An arginine at the end of a helix marks this site on a bacterial DUF3240 domain-containing protein, which also presents a second helix and a histidine-bearing loop. The starting design was a 76-residue minibinder. Every structure and effect here came from comparing computer predictions, and none was measured.

Target: MNTEMNAPHDEQGAEWIRLNLVFPPALEDAVTGTLMTDITLPGFTLLHAEGHSSDFTHASIREQVRGRIDRRVLWVVIERERVDSLLAALRQRIASNDVRWWMEPVMAMGRLV

Starting binder: SKDDEELLKAVAKELKARGLDNLDNPNVVVDVEHKGEEYYAAVNYDKDTDKVIVRLQHGDNERTLTIPRAEFEALM

Here is the predicted structure of the unmutated complex.
Amino acid sequence: MNTEMNAPHDEQGAEWIRLNLVFPPALEDAVTGTLMTDITLPGFTLLHAEGHSSDFTHASIREQVRGRIDRRVLWVVIERERVDSLLAALRQRIASNDVRWWMEPVMAMGRLV
Amino acid sequence: SKDDEELLKAVAKELKARGLDNLDNPNVVVDVEHKGEEYYAAVNYDKDTDKVIVRLQHGDNERTLTIPRAEFEALM
């Protein structure tokens, strides 16, 4: 009888996080290209979003008229220890202060089947 | 044009300063300031023509400049 919860992994178990990247549409090709060619990933999700009260330095005329700035949000779930190398790979192609990032711990994950 | 030459020089200098001057690396992007305006500059090398292609974007405006690789490297 094995009724034990799936306890935290042993002392060598991976810590998983969701990495968030937010950037202007102009940088989409560089960001996604880096992730698709330079790093082996399980996959990522790319969302189209709007920012409000954001810096309009590079905003289009339509964005300025509407008061909304187009943004891309990219999510990738990876082991925490891979974050530094992923950011380093991005920095090898992109030197822009308009790419923001943060990470969040993943409490649990899996495929449904 | 003279403005184009100044922009290309600004891009080349920024690539060198950031250590992003490996032109074989595709889709390199840097922020560049020129005459008080900020641009995203995407830099690619086309080996078929031996030219560097620089796409500059500011808002809705996009400008594409080309220059032989050797000339671009001399600007660094």

Residues belong to the binder unless assigned to the target.

## Mutant 1

Leu20Gln/Val28Tyr/His58Phe changed residues that lay against target Gln92 and Ala95, against target Arg93, and just within reach of target Thr57 and His58, respectively. The modelled interface deteriorated. No reliable pose emerged, so the cause stayed unclear.

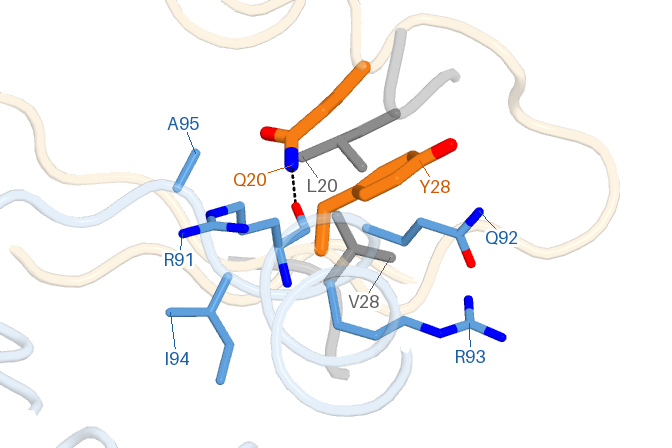
Leu20Gln and Val28Tyr near target Gln92, Arg93 and Ala95, with old side chains gray, new ones orange and target residues blue. Only one of the repeated predictions is pictured each time, with dashes for its possible hydrogen bonds; the description keeps to bonds found in a majority of the models.

## Mutant 2

In Val28Leu/Glu38Ser, the valine had rested on target Arg93, and the glutamate on target Thr57 and His58. The pair was predicted to be strongly beneficial and became the current lead. Leu28 kept the arginine contact and Ser38 had no steady partner, while Leu20 gained target Arg93 and Ile94, and Val29 also reached that isoleucine. Snugger hydrophobic packing may explain the gain, though neither swap was tested alone.

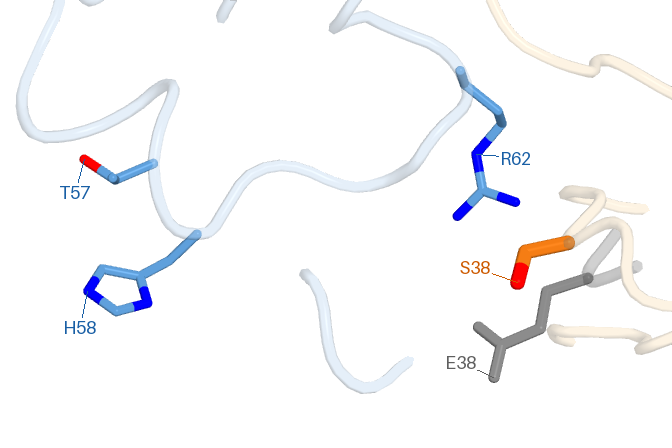
Glu38Ser beside target Thr57, His58 and Arg62.

## Mutant 3

Val29Met/Tyr39Leu/Asp60Val replaced two residues without steady contacts and Val29, which touched target Leu27 and Ile94 and paired its backbone with target Arg93 and Ala95. By the model, this mutant was far less likely to bind. Met29 kept those contacts and added target Ala30, and Leu39 made a backbone hydrogen bond to target His58, so the contacts did not explain the drop.

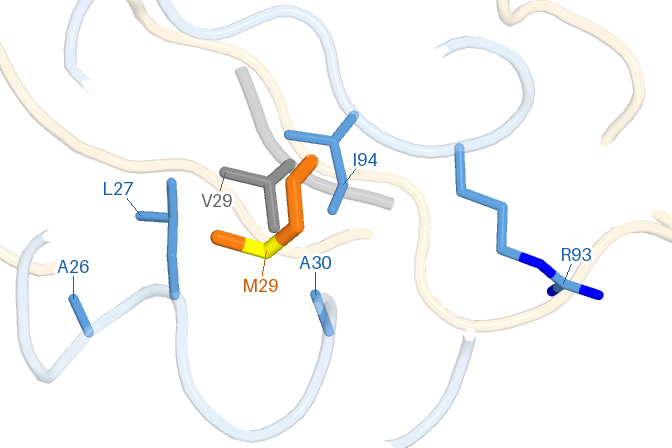
Val29Met among target Leu27, Ala30 and Ile94.

## Mutant 4

Of the residues in Asn27Glu/Ala42Ile/Glu71Asp, only Asn27 had touched the target, at Ala30. The modelled interface improved, and all three swaps were carried forward. Glu27 added packing on target Asp29, and Ile42 grazed target Ala26. The extra packing perhaps outweighed repulsion between the two acids.

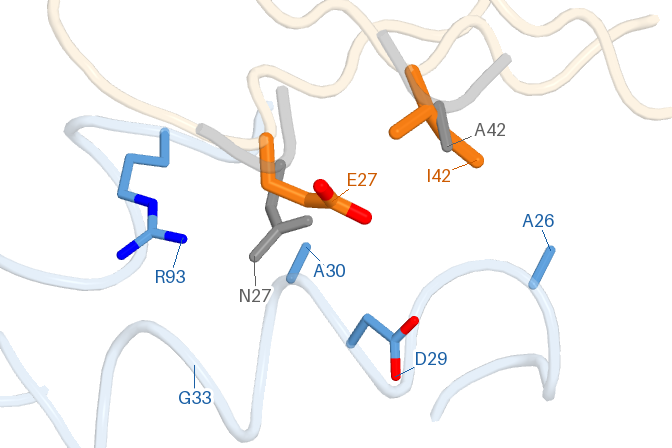
Asn27Glu and Ala42Ile near target Ala26, Asp29 and Ala30.

## Mutant 5

Leu28Gln/Val29Trp altered the first strand where it met target Arg93, Leu27 and Ile94. The prediction was strongly deleterious, with no dependable pose. An indole may be too bulky beside the paired backbones, and glutamine gave up leucine's hydrophobic surface.

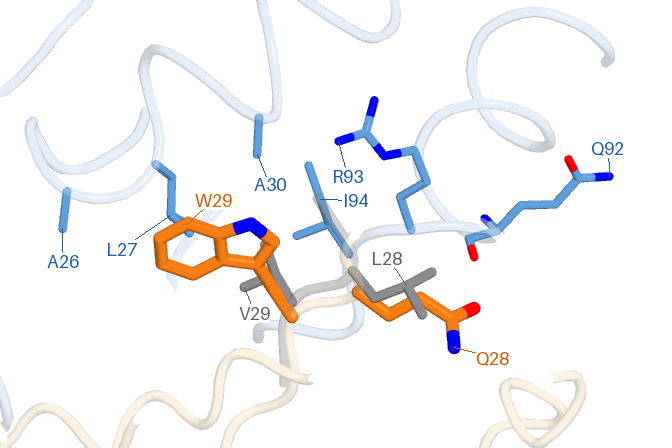
Val29Trp and Leu28Gln near target Leu27, Arg93 and Ile94.

## Mutant 6

Leu20Tyr/Asn25Leu/Val29Glu took in Leu20, lying along target Gln92 to Ala95, Asn25, grazing target Gln92 and Arg93, and the strand's valine. The modelled interface deteriorated sharply and could not be placed with confidence. Burying a carboxylate against target Leu27 and Ile94 would plausibly be costly.

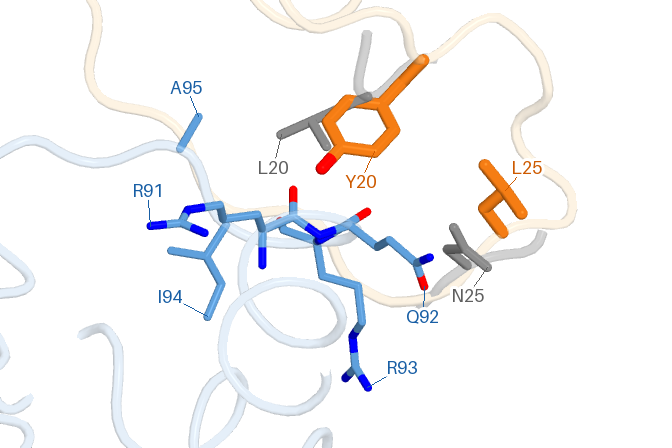
Leu20Tyr and Asn25Leu, laid onto the earlier design's pose, near target Gln92 and Arg93.

## Mutant 7

Leu20Pro/Tyr40Leu/Gln57Lys changed Leu20 again, along with Gln57 on target Ala26 and Tyr40, which touched target Pro24, Ala26, Leu27, His58 and Asp98 and hydrogen-bonded to that aspartate. The model rated binding less likely. Pro20 and Lys57 preserved their contacts, but Leu40 reached only target Leu27, and Gly59 lost its backbone bond to target His58. The missing phenol ring seemed the likeliest cause.

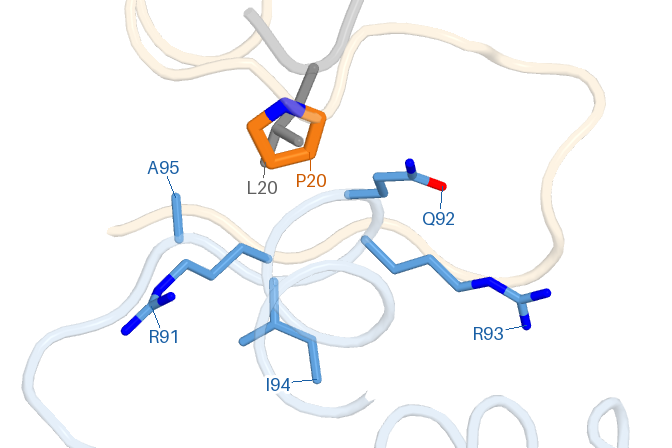
Leu20Pro against target Gln92 to Ala95.

## Mutant 8

Before Leu28Gly/Ser38Met/Gly59Leu, Leu28 lay on target Arg93, Ser38 now touched target His58, and Gly59 bonded to that histidine's backbone. The swaps were predicted to be highly deleterious. Met38 reached target Thr57, but Gly28 scarcely met the arginine, Leu20 lost packing, and Leu59 traded the backbone bond for contact with target Ser60. Both ends of the interface apparently loosened.

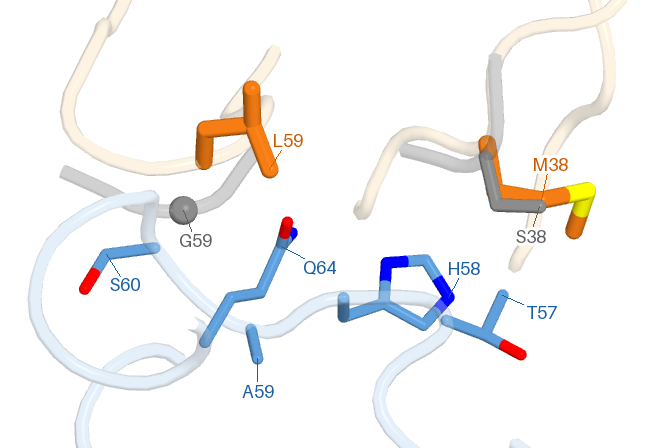
Gly59Leu and Ser38Met beside target Thr57, His58 and Ser60.

## Mutant 9

Asp31Glu/Tyr40Ser combined a swap of the tyrosine with one of Asp31, which hydrogen-bonded to target Ser96 and the backbone of target Asn97. Binding became much less likely, by the model. Glu31 kept these bonds but approached the like-charged target Asp98. Ser40 held no steady contact and the Gly59 bond vanished again, suggesting that the ring helped secure the histidine loop.

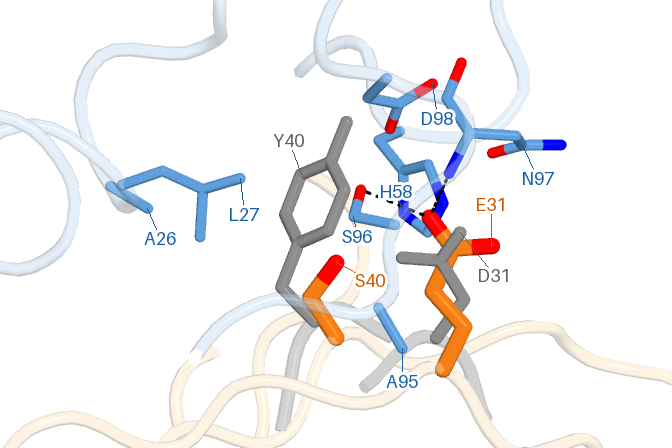
Asp31Glu and Tyr40Ser near target His58, Ser96 and Asp98.

## Mutant 10

Leu28Ile/Ser38Val/Tyr39Glu affected the leucine on target Arg93 and two residues touching target His58, Tyr39 only lightly. The modelled interface deteriorated greatly. Without a trustworthy pose, the effects of new branching and new charge could not be separated.

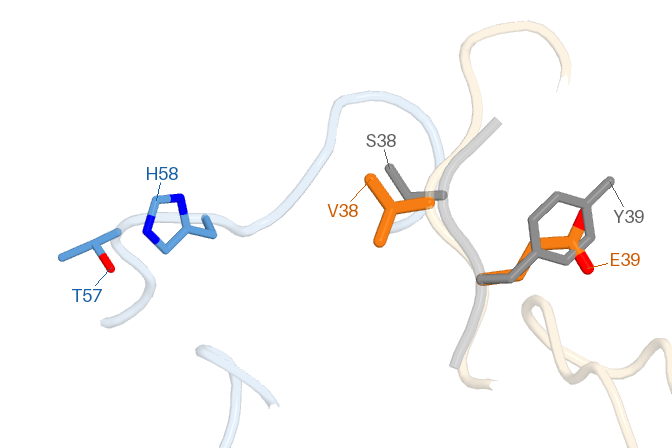
Ser38Val and Tyr39Glu near target Thr57 and His58.

## Mutant 11

Leu20Asn/Asp31Ile/Tyr39Phe replaced residues facing target Gln92 to Ala95, target Ser96 and Asn97, and target His58, respectively. This mutant was far less likely to bind in the model, which found no convincing pose. Isoleucine cannot make aspartate's side-chain hydrogen bonds, and asparagine probably suited the leucine's patch poorly.

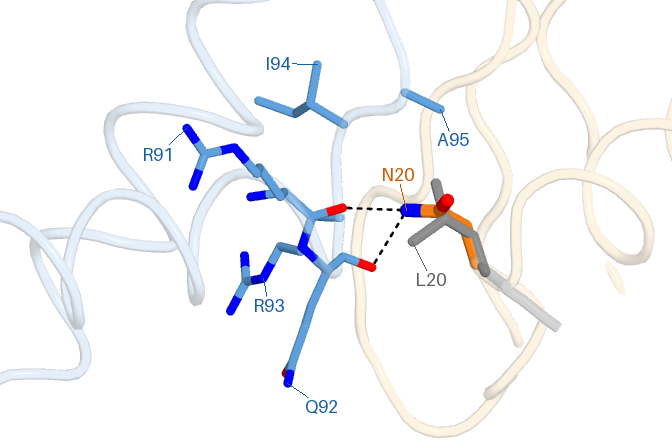
Leu20Asn near target Gln92 to Ala95.

## Mutant 12

In Pro26Glu/Glu27Pro/Val30Leu, Pro26 had packed against target Arg93, Glu27 against target Asp29 and Ala30, and Val30 faintly against target Ala95. The predicted effect was deleterious. Glu26, Asn25 and Arg18 gained hydrogen bonds to the target, but Pro27 touched only target Ala30 and Leu20 lost target Ile94. Moving the proline may have reshaped the loop at the expense of packing.

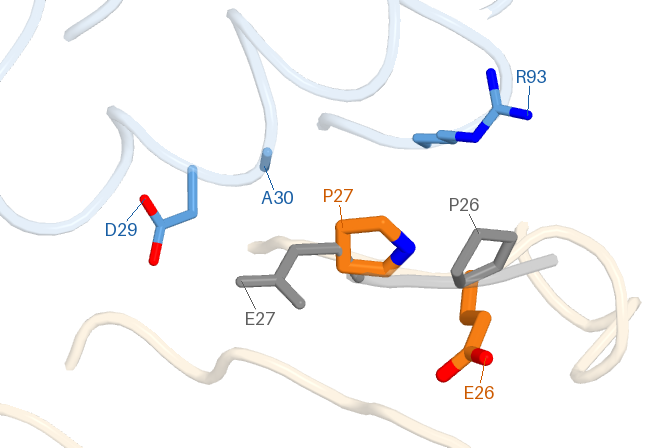
Glu27Pro and Pro26Glu near target Asp29, Ala30 and Arg93.

## Mutant 13

Tyr40Trp/Ile42Ala/Asp60His changed the tyrosine, the isoleucine grazing target Ala26 and an aspartate by then on target Ser60. The modelled interface deteriorated badly, leaving no credible pose. Tryptophan is larger and lacks the hydroxyl, so aromatic character alone may not suffice there.

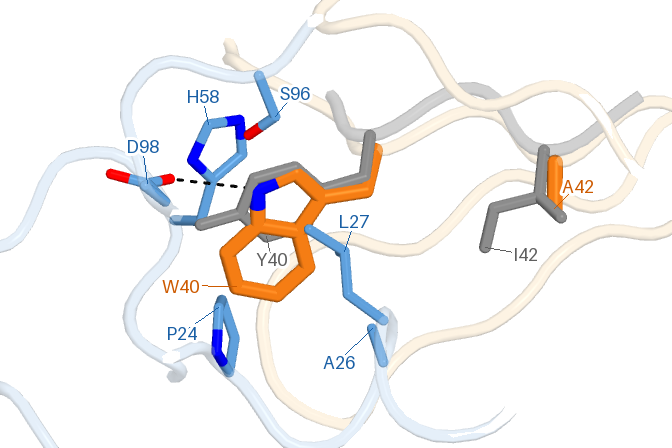
Tyr40Trp and Ile42Ala near target Ala26, His58 and Asp98.

## Mutant 14

Arg18Asn/Glu37Ile/Pro68Ser involved Arg18, which touched target Ala95, and two residues without steady target contacts. The swaps were predicted to be beneficial, making this the current lead. Asn18 kept the same partner and the others gained none, so the contacts offered no explanation.

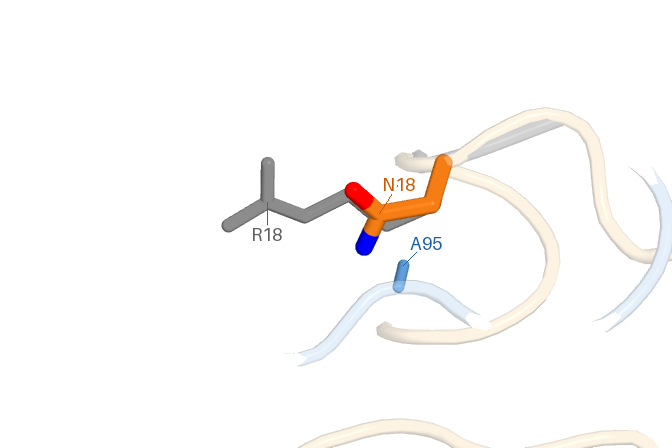
Arg18Asn beside target Ala95.

## Mutant 15

Asn25Val/Pro26Arg altered loop residues beside target Arg93, which the asparagine had only brushed. The prediction was neutral. Val25 packed on the arginine, Arg26 bonded to it through its backbone, and Asp60 formed a salt bridge with target Arg62. These contacts seemed to offset, at most, the lost proline packing.

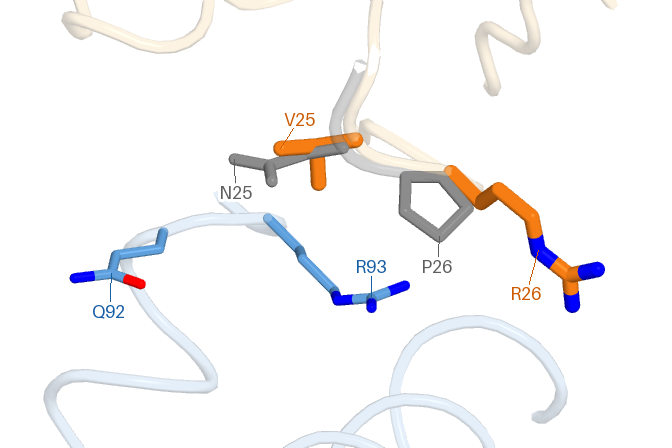
Asn25Val and Pro26Arg near target Gln92 and Arg93.

## Mutant 16

Pro26Leu/Glu27Arg/Val29Thr spanned contacts with target Arg93, with target Asp29 and Ala30, and with target Leu27 and Ile94. By the model, binding was far less likely. Arg27 removed the like-charge pairing and bonded to the backbone of target Asp29, but Thr29 lost target Leu27, and Leu28 lost target Arg93. A hydroxyl probably suited this hydrophobic spot poorly.

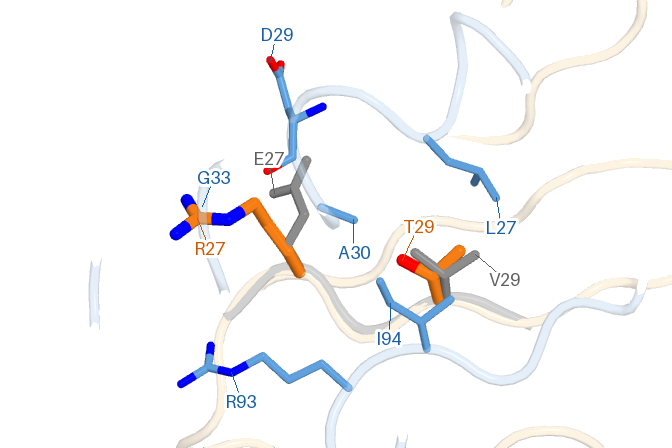
Val29Thr and Glu27Arg near target Leu27, Asp29 and Ile94.

## Mutant 17

Asn25Leu/Glu27Gln/Gln57Lys replaced residues grazing target Gln92 and Arg93, touching target Asp29 and Ala30, and touching target Ala26. The modelled interface was essentially unchanged. Gln27 kept its packing and bonded to the backbone of target Ala30, while Lys57 stayed on target Ala26. The acid pairing was apparently no great burden.

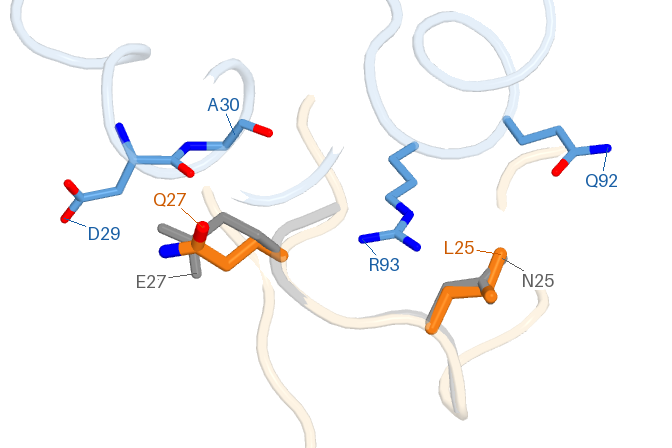
Glu27Gln and Asn25Leu near target Asp29, Ala30 and Gln92.

## Mutant 18

Pro26Trp/Val29Tyr/Gly59Ser enlarged the proline on target Arg93, the valine on target Leu27 and Ile94, and the glycine bonded to target His58. The outcome was predicted to be severely deleterious. Tyr29 kept the backbone pairing and reached target Ala30, but Glu27 lost its contacts, and Ser59 bonded to target Ile61 instead. The larger rings may have displaced Glu27.

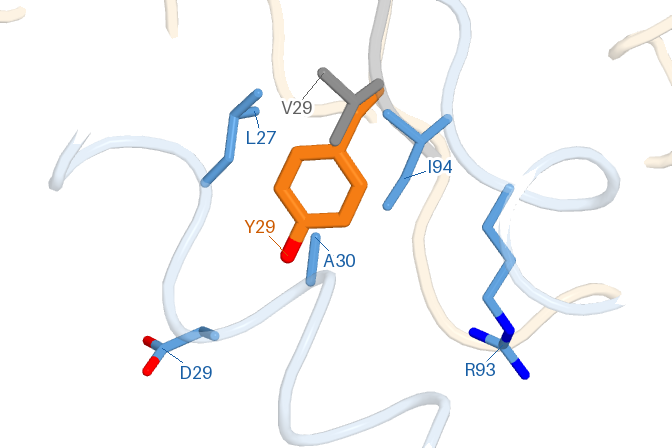
Val29Tyr among target Leu27, Ala30 and Ile94.

## What the predictions favor

The best design was mutant 14, which also carried the swaps of mutants 2 and 4. Its interface was confidently modelled, and it was predicted to be far more likely to bind than the start.

Final binder: SKDDEELLKAVAKELKANGLDNLDNPELVVDVEHKGISYYAIVNYDKDTDKVIVRLQHGDNERTLTISRADFEALM

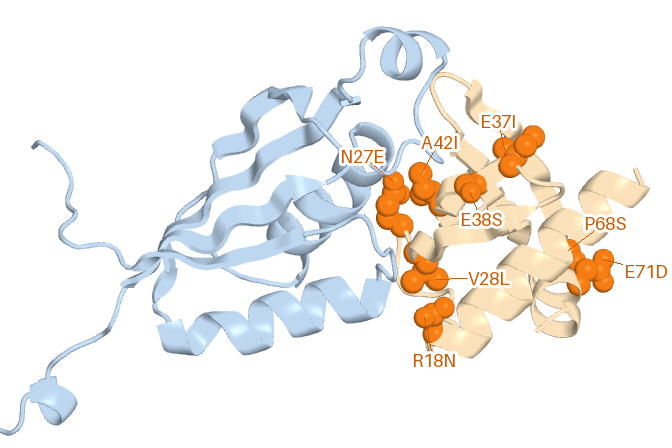
The whole final complex, with the target pale blue, the binder pale orange and side chains that differ from the start as orange spheres.

Because swaps always came in groups, preferences at single positions remain inferences. The predictions favor a strand paired with the backbone of target Arg93 and Ala95, with a compact, hydrophobic Val29 against target Leu27 and Ile94. Around it, they favor Leu28 on target Arg93, Leu20 along target Gln92 to Ala95, and a short hydrogen-bonding Asp31 at target Ser96 and Asn97. On the other side, they favor Tyr40 packing broadly and bonding to target Asp98, with a small Ser38 and Gly59 at target His58.

Positions 25, 26, 27 and 57 tolerated some change. The predictions argue against bulky or polar residues at 29, replacing Tyr40 or Gly59, and trading hydrophobic packing for extra hydrogen bonds.